Mutating a nanobody against a DUF3846 domain-containing protein

The target was a DUF3846 domain-containing protein from Nocardiaceae: MFGAALEKCREQADLVINGHEPLEADMQALRISTDANVSRIDLVEGGRKISDGLRAEIGCQFFDVVSLPDGNGGRIDMWLDDEGMYGVGVNPAASFVARRLAPAVQQFFFGNVVFASSDDEGETIALSDRQVHTILEALAVAACPDPEQRADWVAVAARRFGVASPTRV

The starting nanobody, numbered sequentially along its chain, was: QVQLVESGGGLVQPRGSLRLSCAASGFAFSYYSMSWYRQAPGKEREMVSTISGSSGRTNYSDSVKGRFTISRDNAKNTVYLHMNSLKPEDTAVYYCNAGRYGVEPWGQGTQVTVSS

Predicted structure:
């Protein structure tokens, strides 16, 4: 099951990183489409409510959330279509990210997704730059079969998003 | 962080009723699907029922359809499982979960015992 999710991500020809050079975002989030288009977005763009941003970026009326550990004591929340499994396609890239963050989770996830963070009170907050890198590193496993190229892939993707360089030394 | 505290279990006779409660905190409860799972001795944990946060849609496993009702009170951050027509086969520890995907963490659960 794990290998099947990875294989589907690689069978989607290229992960497409859509960046905004020096993007200002009041609430940065990552959107991953079912065709592996990865975008850095502002979830509250134009002053919209978080719930309206989620509906717009996922393309649904009713959403649900899966809260995942970020590997550093924080949370990465994956927002998705509540009814996606009934009417939209699987999201192999998002499913792979979820499994890498929470290995016990083995189901597939459906539809476009939005990754954000939450604080200790459960309020939705922006992804940190470190959390963006965590998601990009997971995607790099799917995008780059050669492990030696993954750090470069992440660095290019982070630069396209205007996200600070990784501090991993 | 996420906390889930189940209560309302106990010993009950066959065809009896119980109401389980799950108090939740540490997340935006009203947006989350909530679920009940159960685990009988020597068995794997299994899904019993789910309730969507945004749509309010409910789902039930075949073994409990027509006997169990899931509900939620968003003002109290609480999800309920109303269990009617209980059978000895319903004996298990009952857990609530944030989401419908069985993701950590789990509470300690509440024991339901239906005497034979």
């Amino acid at each position: 099951m794990f290998g099947a999710a990875l294989e589907k991500c690689r069978e989607q020809a290229d992960l497409v990183i859509n960046g905004h050079e020096p993007l200002e975002a009041d609430m940065q989030a990552l959107r991953i489409s079912t065709d592996a288009n990865v975008s850095r977005i502002d979830l509250v763009e134009g002053g919209r409510k978080i719930s309206d941003g989620l509906r717009a970026e996922i393309g649904c009326q009713f959403f649900d959330v899966v809260s995942l550990p970020d590997g550093n004591g924080g949370r990465i929340d994956m927002w998705l279509d509540d009814e996606g499994m009934y009417g939209v396609g699987v999201n192999p890239a998002a499913s792979f990210v979820a499994r890498r963050l929470a290995p016990a989770v083995q189901q597939f996830f459906f539809g476009n997704v939005v990754f954000a963070s939450s604080d200790d009170e459960g309020e939705t907050i922006a992804l940190s730059d470190r959390q963006v890198h965590t998601i990009l590193e997971a995607l790099a496993v799917a995008a780059c079969p050669d492990p030696e190229q993954r750090a470069d892939w992440v660095a290019v993707a982070a630069r396209r998003f205007g996200v600070a360089s990784p501090t991993r030394v | 962080q996420v906390q889930l505290v189940e209560s309302g279990g106990g010993l009950v006779q066959p065809r009896g009723s119980l109401r389980l409660s799950c108090a939740a905190s540490g997340f935006a409860f009203s947006y989350y699907s909530m679920s009940w799972y159960r685990q009988a001795p020597g068995k794997e944990r299994e899904m019993v029922s789910t309730i969507s946060g945004s749509s309010g849609r409910t789902n039930y496993s075949d073994s409990v359809k027509g006997r169990f009702t899931i509900s939620r009170d968003n003002a109290k951050n609480t999800v309920y499982l109303h269990m009617n027509s209980l059978k000895p086969e319903d004996t298990a520890v009952y857990y609530c979960n944030a989401g419908r995907y069985g993701v950590e963490p789990w509470g300690q659960g509440t024991q339901v015992t239906v005497s034979s």

All structures and binding outcomes here were computed, not measured.

The first mutant changed S to T at position 54, in the binder's CDR2. The serine's contacts were unknown because the starting design could not be placed reliably. Predicted binding strengthened, and the mutation was kept. T54 packed against target F62 and F63 and hydrogen-bonded to the F63 backbone. Its added methyl group probably suited these aromatic rings.

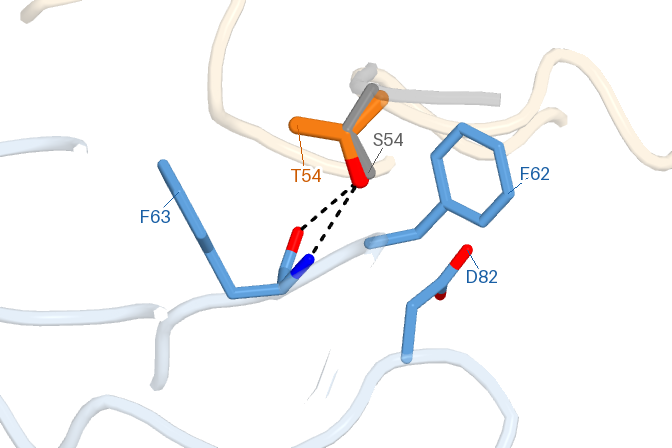
S to T at position 54, with the old side chain gray, the new one orange and target F62, F63 and D82 blue. In every panel, a dashed line is a polar contact in that particular model; the text follows the consensus of the predictions, so the two can differ.

Next came S to V at position 55, where the CDR2 serine touched target F62 and hydrogen-bonded to D82. Predicted binding was far weaker than for the best design so far. No reliable complex emerged, perhaps because valine lacks a hydroxyl to offer the aspartate.

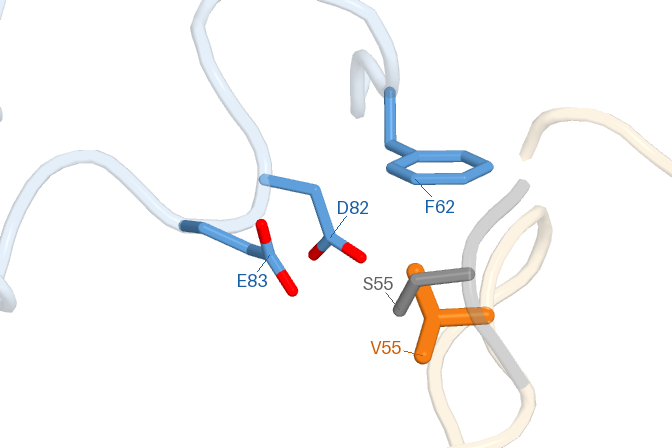
S to V at position 55, near target F62, D82 and E83.

G to K at position 26 was paired with R to K at position 100. In CDR1, G26 grazed target residues 120 to 122; in CDR3, R100 formed salt bridges with target D64 and D82 and bonded to the D82 backbone. Computed affinity improved, and both mutations were kept. K100 retained the salt bridges, K26 stayed peripheral, and binder F27 and Y31 gained packing against target G122 and S51, respectively. Neither mutation could be credited alone.

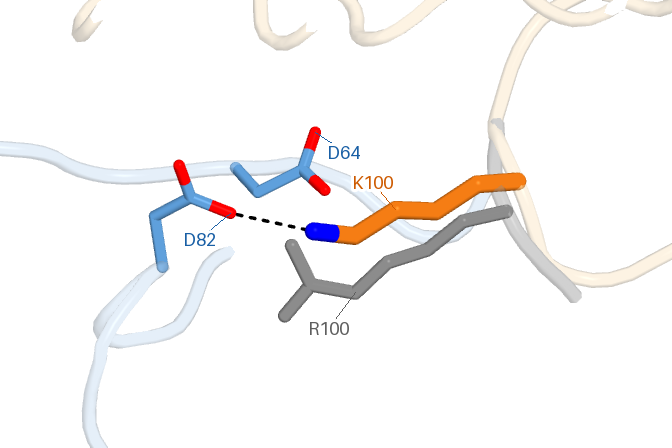
R to K at position 100, near target D64 and D82.

Y to L at position 32 came with S to T at position 52. Y32, in CDR1, rested against target V65, while S52, in CDR2, hydrogen-bonded to target D82. Modelled affinity declined sharply. The binder had no dependable placement, so contacts could not reveal which change was responsible.

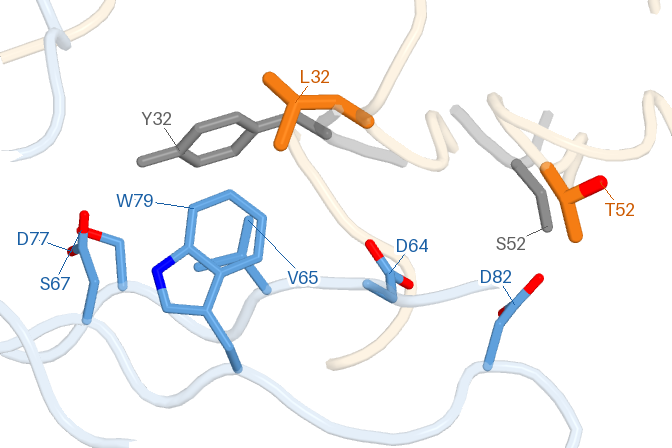
Y to L at position 32 and S to T at position 52, near target V65, W79 and D82.

Another mutant changed Y to H at position 32, again replacing the ring against target V65. The binder's hold was predicted to tighten, and histidine was carried forward. It still touched V65, and the backbone of binder Y101 gained a hydrogen bond to target Q107, although the recently gained F27 and Y31 contacts disappeared. The smaller ring may have let the loops settle differently.

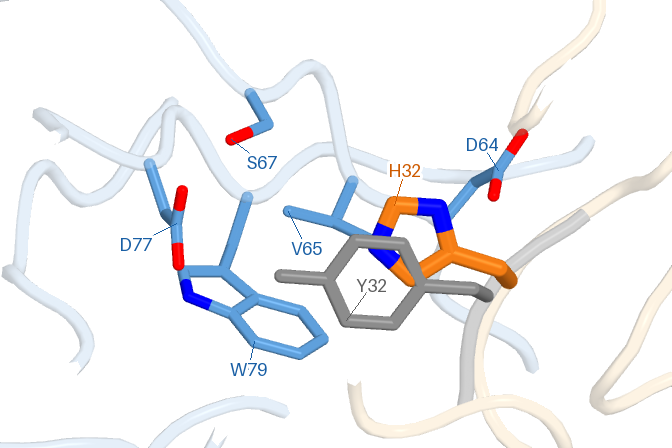
Y to H at position 32, near target D64, V65 and W79.

A to L at position 28 accompanied K to S at position 100. A28, in CDR1, brushed target G122, while K100 held target D82 through a salt bridge and a hydrogen bond to its backbone. This mutant showed much poorer predicted binding. Both new residues made only glancing contacts, and binder Y101 lost its packing with target D64 and its bond to Q107. Removing a positive charge beside the aspartates was a plausible cause, though not isolated.

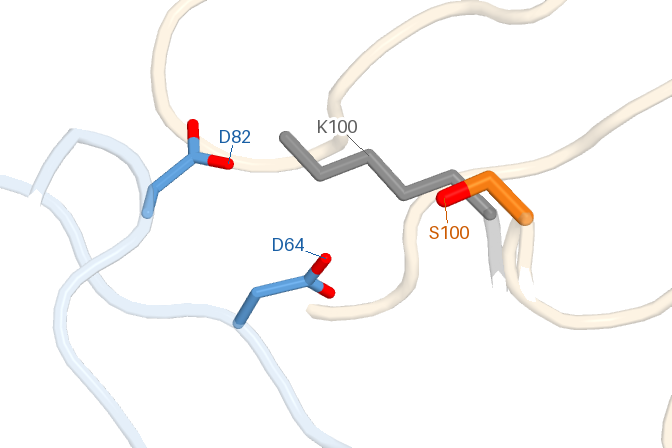
K to S at position 100, near target D64 and D82.

S to G at position 55 removed the side chain that met target F62 and D82. The mutant was predicted to bind far less strongly. Glycine made no lasting contact, binder S52 lost target D82, and binder T54 lost target F63, suggesting that S55 supported its neighbours in the loop.

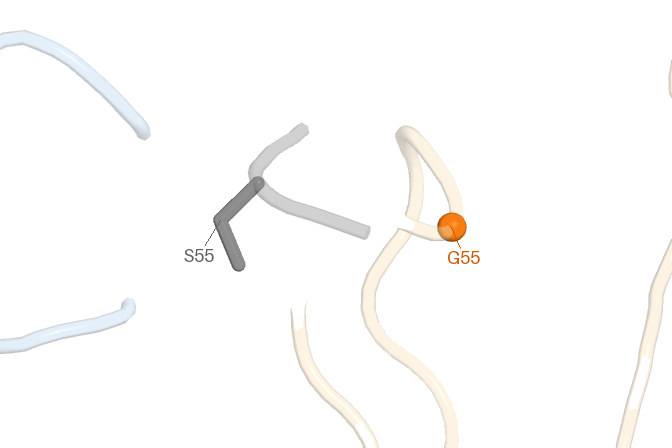
S to G at position 55, with the old binder laid onto the new pose.

S to R at position 52 and K to Y at position 100 both replaced partners of target D82. Computed binding was much weaker. R52 formed salt bridges with target D64 and D82, but Y100 only skimmed the surface, and binder Y101 lost its hydrogen bonds to target D64 and Q107. Relocating the positive charge apparently could not replace the earlier arrangement.

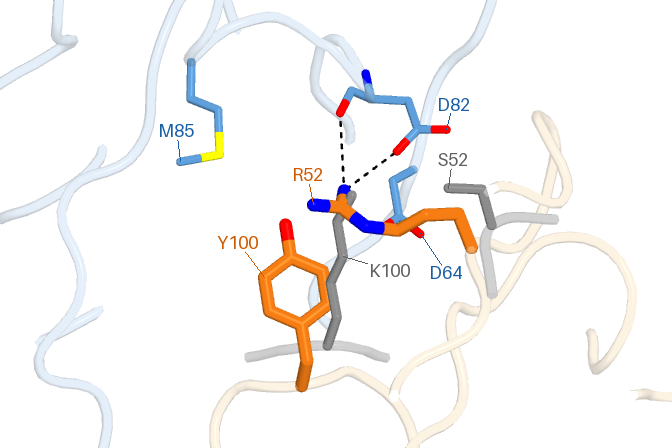
S to R at position 52 and K to Y at position 100, near target D64, D82 and M85.

K to R at position 26 was combined with G to S at position 102. K26 by now formed a salt bridge with target E121, while G102, in CDR3, had no stable contact. Predicted affinity diminished. R26 lacked the bridge and S102 merely grazed target Q107, but either mutation could have caused the decline.

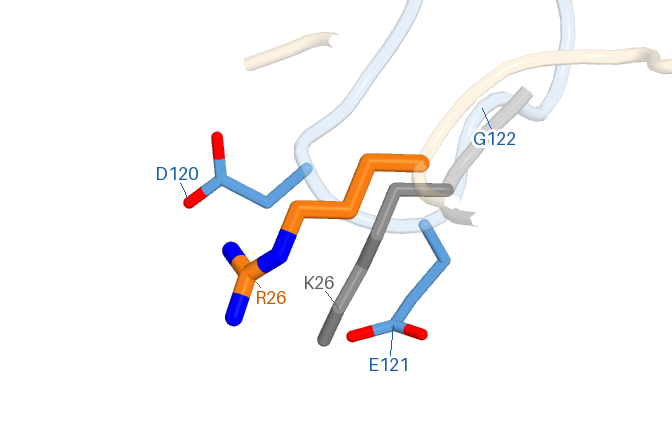
K to R at position 26, near target D120, E121 and G122.

S to R at position 52 was then tried alone, replacing the hydroxyl bonded to target D82. Modelled affinity fell steeply. Arginine formed a salt bridge with D82, yet binder Y101 lost its packing against target D64. Complementary charge probably could not compensate for excess bulk.

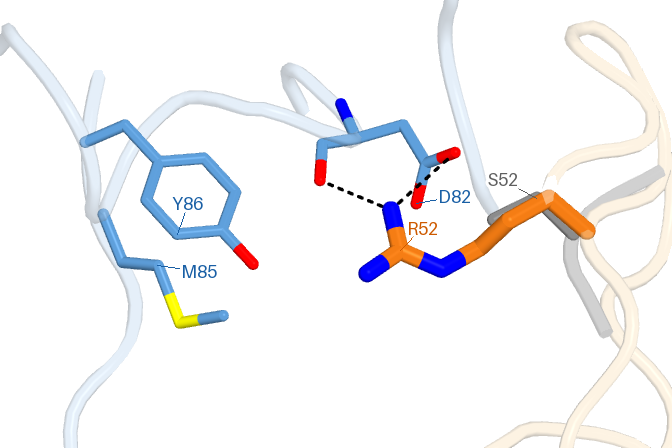
S to R at position 52, near target D82, M85 and Y86.

Y to N at position 31 came with S to M at position 52. Y31, in CDR1, lay against target F63 and W79, and S52 bonded to target D82. The hold was predicted to loosen greatly. N31 kept only W79, while M52 touched D82 without a hydrogen bond. Binder V103 gained target V105, but binder Y101 again lost its packing with target D64. Any of these losses might have contributed.

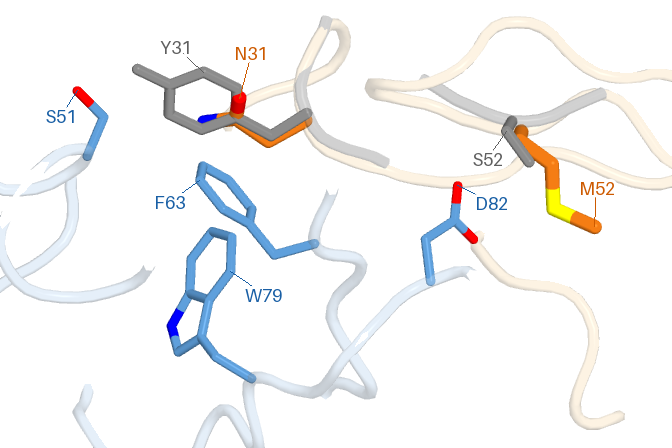
Y to N at position 31 and S to M at position 52, near target F63, W79 and D82.

S to M at position 33 altered a CDR1 residue whose side chain and backbone both hydrogen-bonded to target D64. The mutant showed far poorer computed binding. No trustworthy pose remained; a long, nonpolar side chain probably fitted badly against this carboxylate.

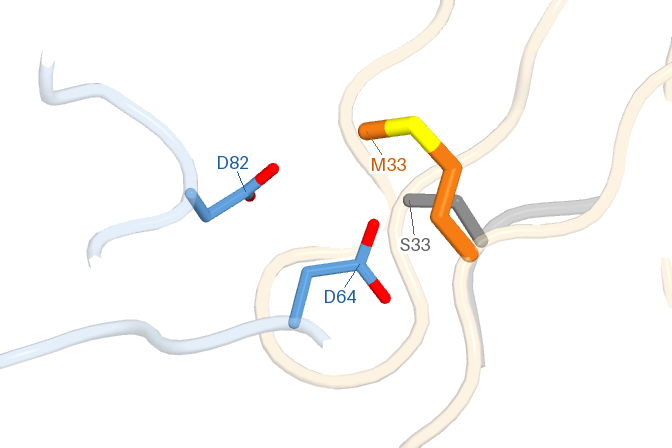
S to M at position 33, near target D64 and D82.

T to S at position 54 and S to G at position 55 trimmed the residues covering target F62, F63 and D82. This mutant was predicted to bind much less strongly. Neither new residue held a steady contact, and binder S52 lost target D82. A new bond from the binder's E104 backbone to target R75 apparently could not offset the disengaged CDR2.

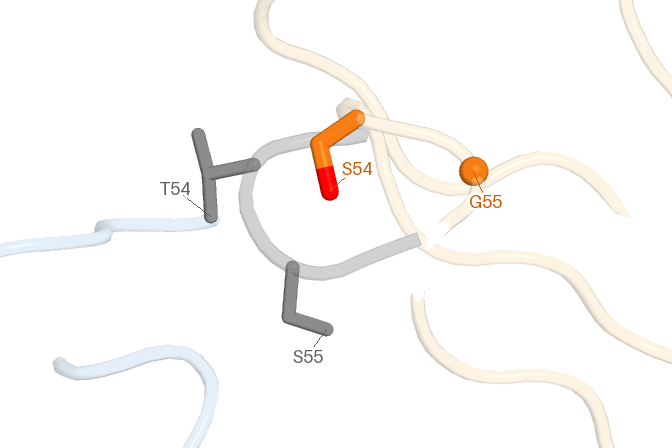
T to S at position 54 and S to G at position 55, with the old binder laid onto the new pose.

Y to M at position 101 replaced a CDR3 residue that packed against target D64, V66, Q107 and F109 and hydrogen-bonded to D64 and Q107. Modelled binding was weaker. Methionine preserved much of the packing but lost D64 and the bond to Q107, suggesting that tyrosine supplied useful polarity as well as bulk.

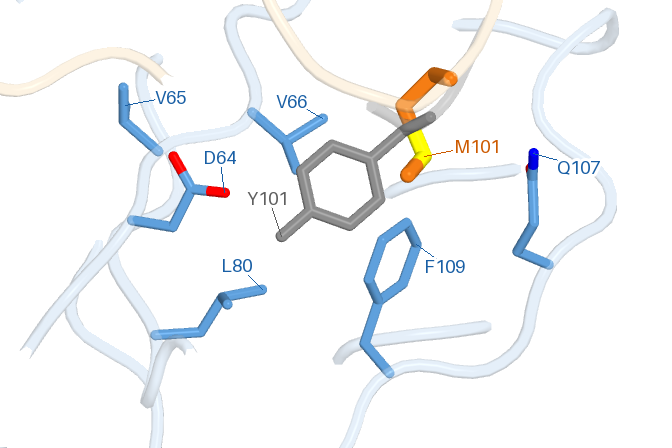
Y to M at position 101, near target D64, V66, Q107 and F109.

K to G at position 26 accompanied F to I at position 27. K26 had its salt bridge to target E121, while F27 brushed target E121 and G122. Predicted affinity improved over the best design so far, and both mutations were kept. The new residues touched the target only lightly, but binder Q1, in the framework, gained a backbone-to-backbone hydrogen bond with target D120. Together, the smaller residues may have let the binder's N terminus approach.

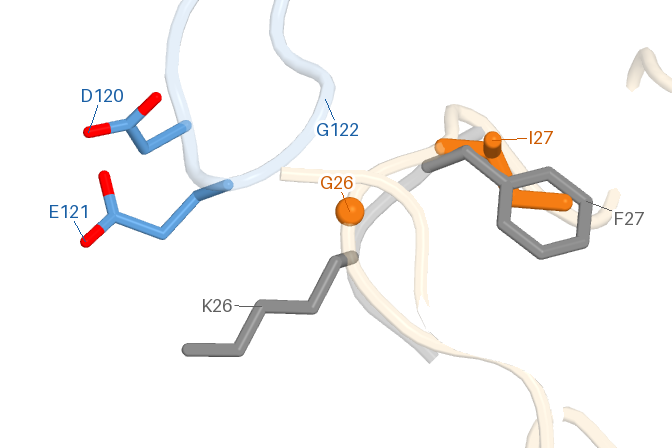
K to G at position 26 and F to I at position 27, near target D120, E121 and G122.

Y to D at position 31 was paired with S to R at position 55. Y31 contacted target F63 and W79, and S55 contacted target F62 and D82. Computed affinity declined. D31 lost F63; R55 kept F62 and formed a salt bridge with target E83, but neither it nor binder S52 bonded to D82. Both sites may have contributed.

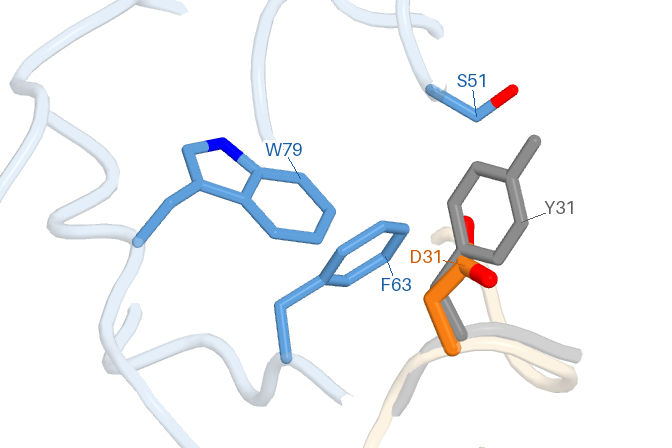
Y to D at position 31, near target S51, F63 and W79.

T to S at position 54, on its own, removed a methyl group from the residue against target F62 and F63. The hold was predicted to loosen. Serine retained F62 and the bond to the F63 backbone but no longer packed against F63, supporting a packing role for that methyl.

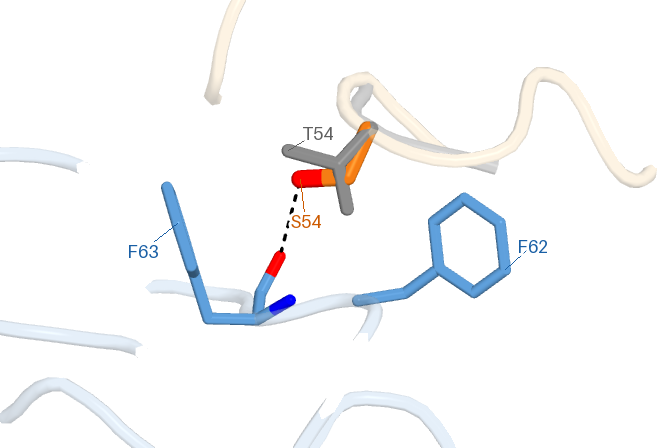
T to S at position 54, near target F62 and F63.

S to R at position 55 was also tried alone, replacing the serine that met target F62 and D82. The mutant showed poorer predicted binding. R55 again paired with target E83, while binder positions 52 and 55 lost their hydrogen bonds to D82, which were probably worth more than the new salt bridge.

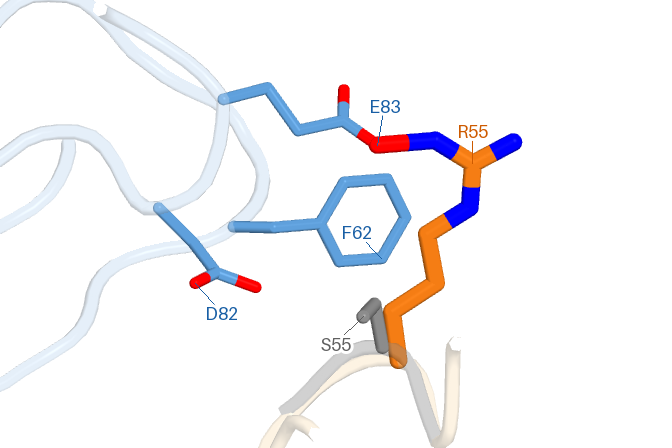
S to R at position 55, near target F62, D82 and E83.

The overall best design carried I27, H32, T54 and K100, with position 26 back at glycine. It had a confidently modelled interface and was predicted to bind far better than the start. Its sequence was: QVQLVESGGGLVQPRGSLRLSCAASGIAFSYHSMSWYRQAPGKEREMVSTISGTSGRTNYSDSVKGRFTISRDNAKNTVYLHMNSLKPEDTAVYYCNAGKYGVEPWGQGTQVTVSS

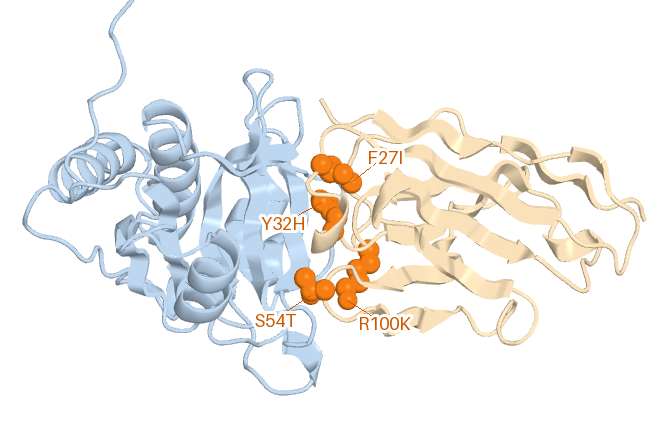
The final complex, with the target pale blue, the binder pale orange and side chains differing from the start as orange spheres.

The predictions favored a binder built around target residues 62 to 66 and D82. The target's aspartates were best met by small hydroxyl side chains, binder S33 for D64 and binder S52 and S55 for D82, with K100 supplying positive charge. Binder R57 paired with target E83, though its importance was untested. Packing was best supplied by T54 against target F62 and F63, Y31 against target F63 and W79, and H32 against target V65. Binder Y101 combined a ring for target V66 and F109 with a hydroxyl for D64. At the edge, binder G26 and I27 together were preferred to lysine and phenylalanine.

The predictions disfavored enlarging the serines at 33, 52 and 55, even to gain a salt bridge, and stripping the hydroxyl from position 55, the methyl from 54 or the phenol ring from 101.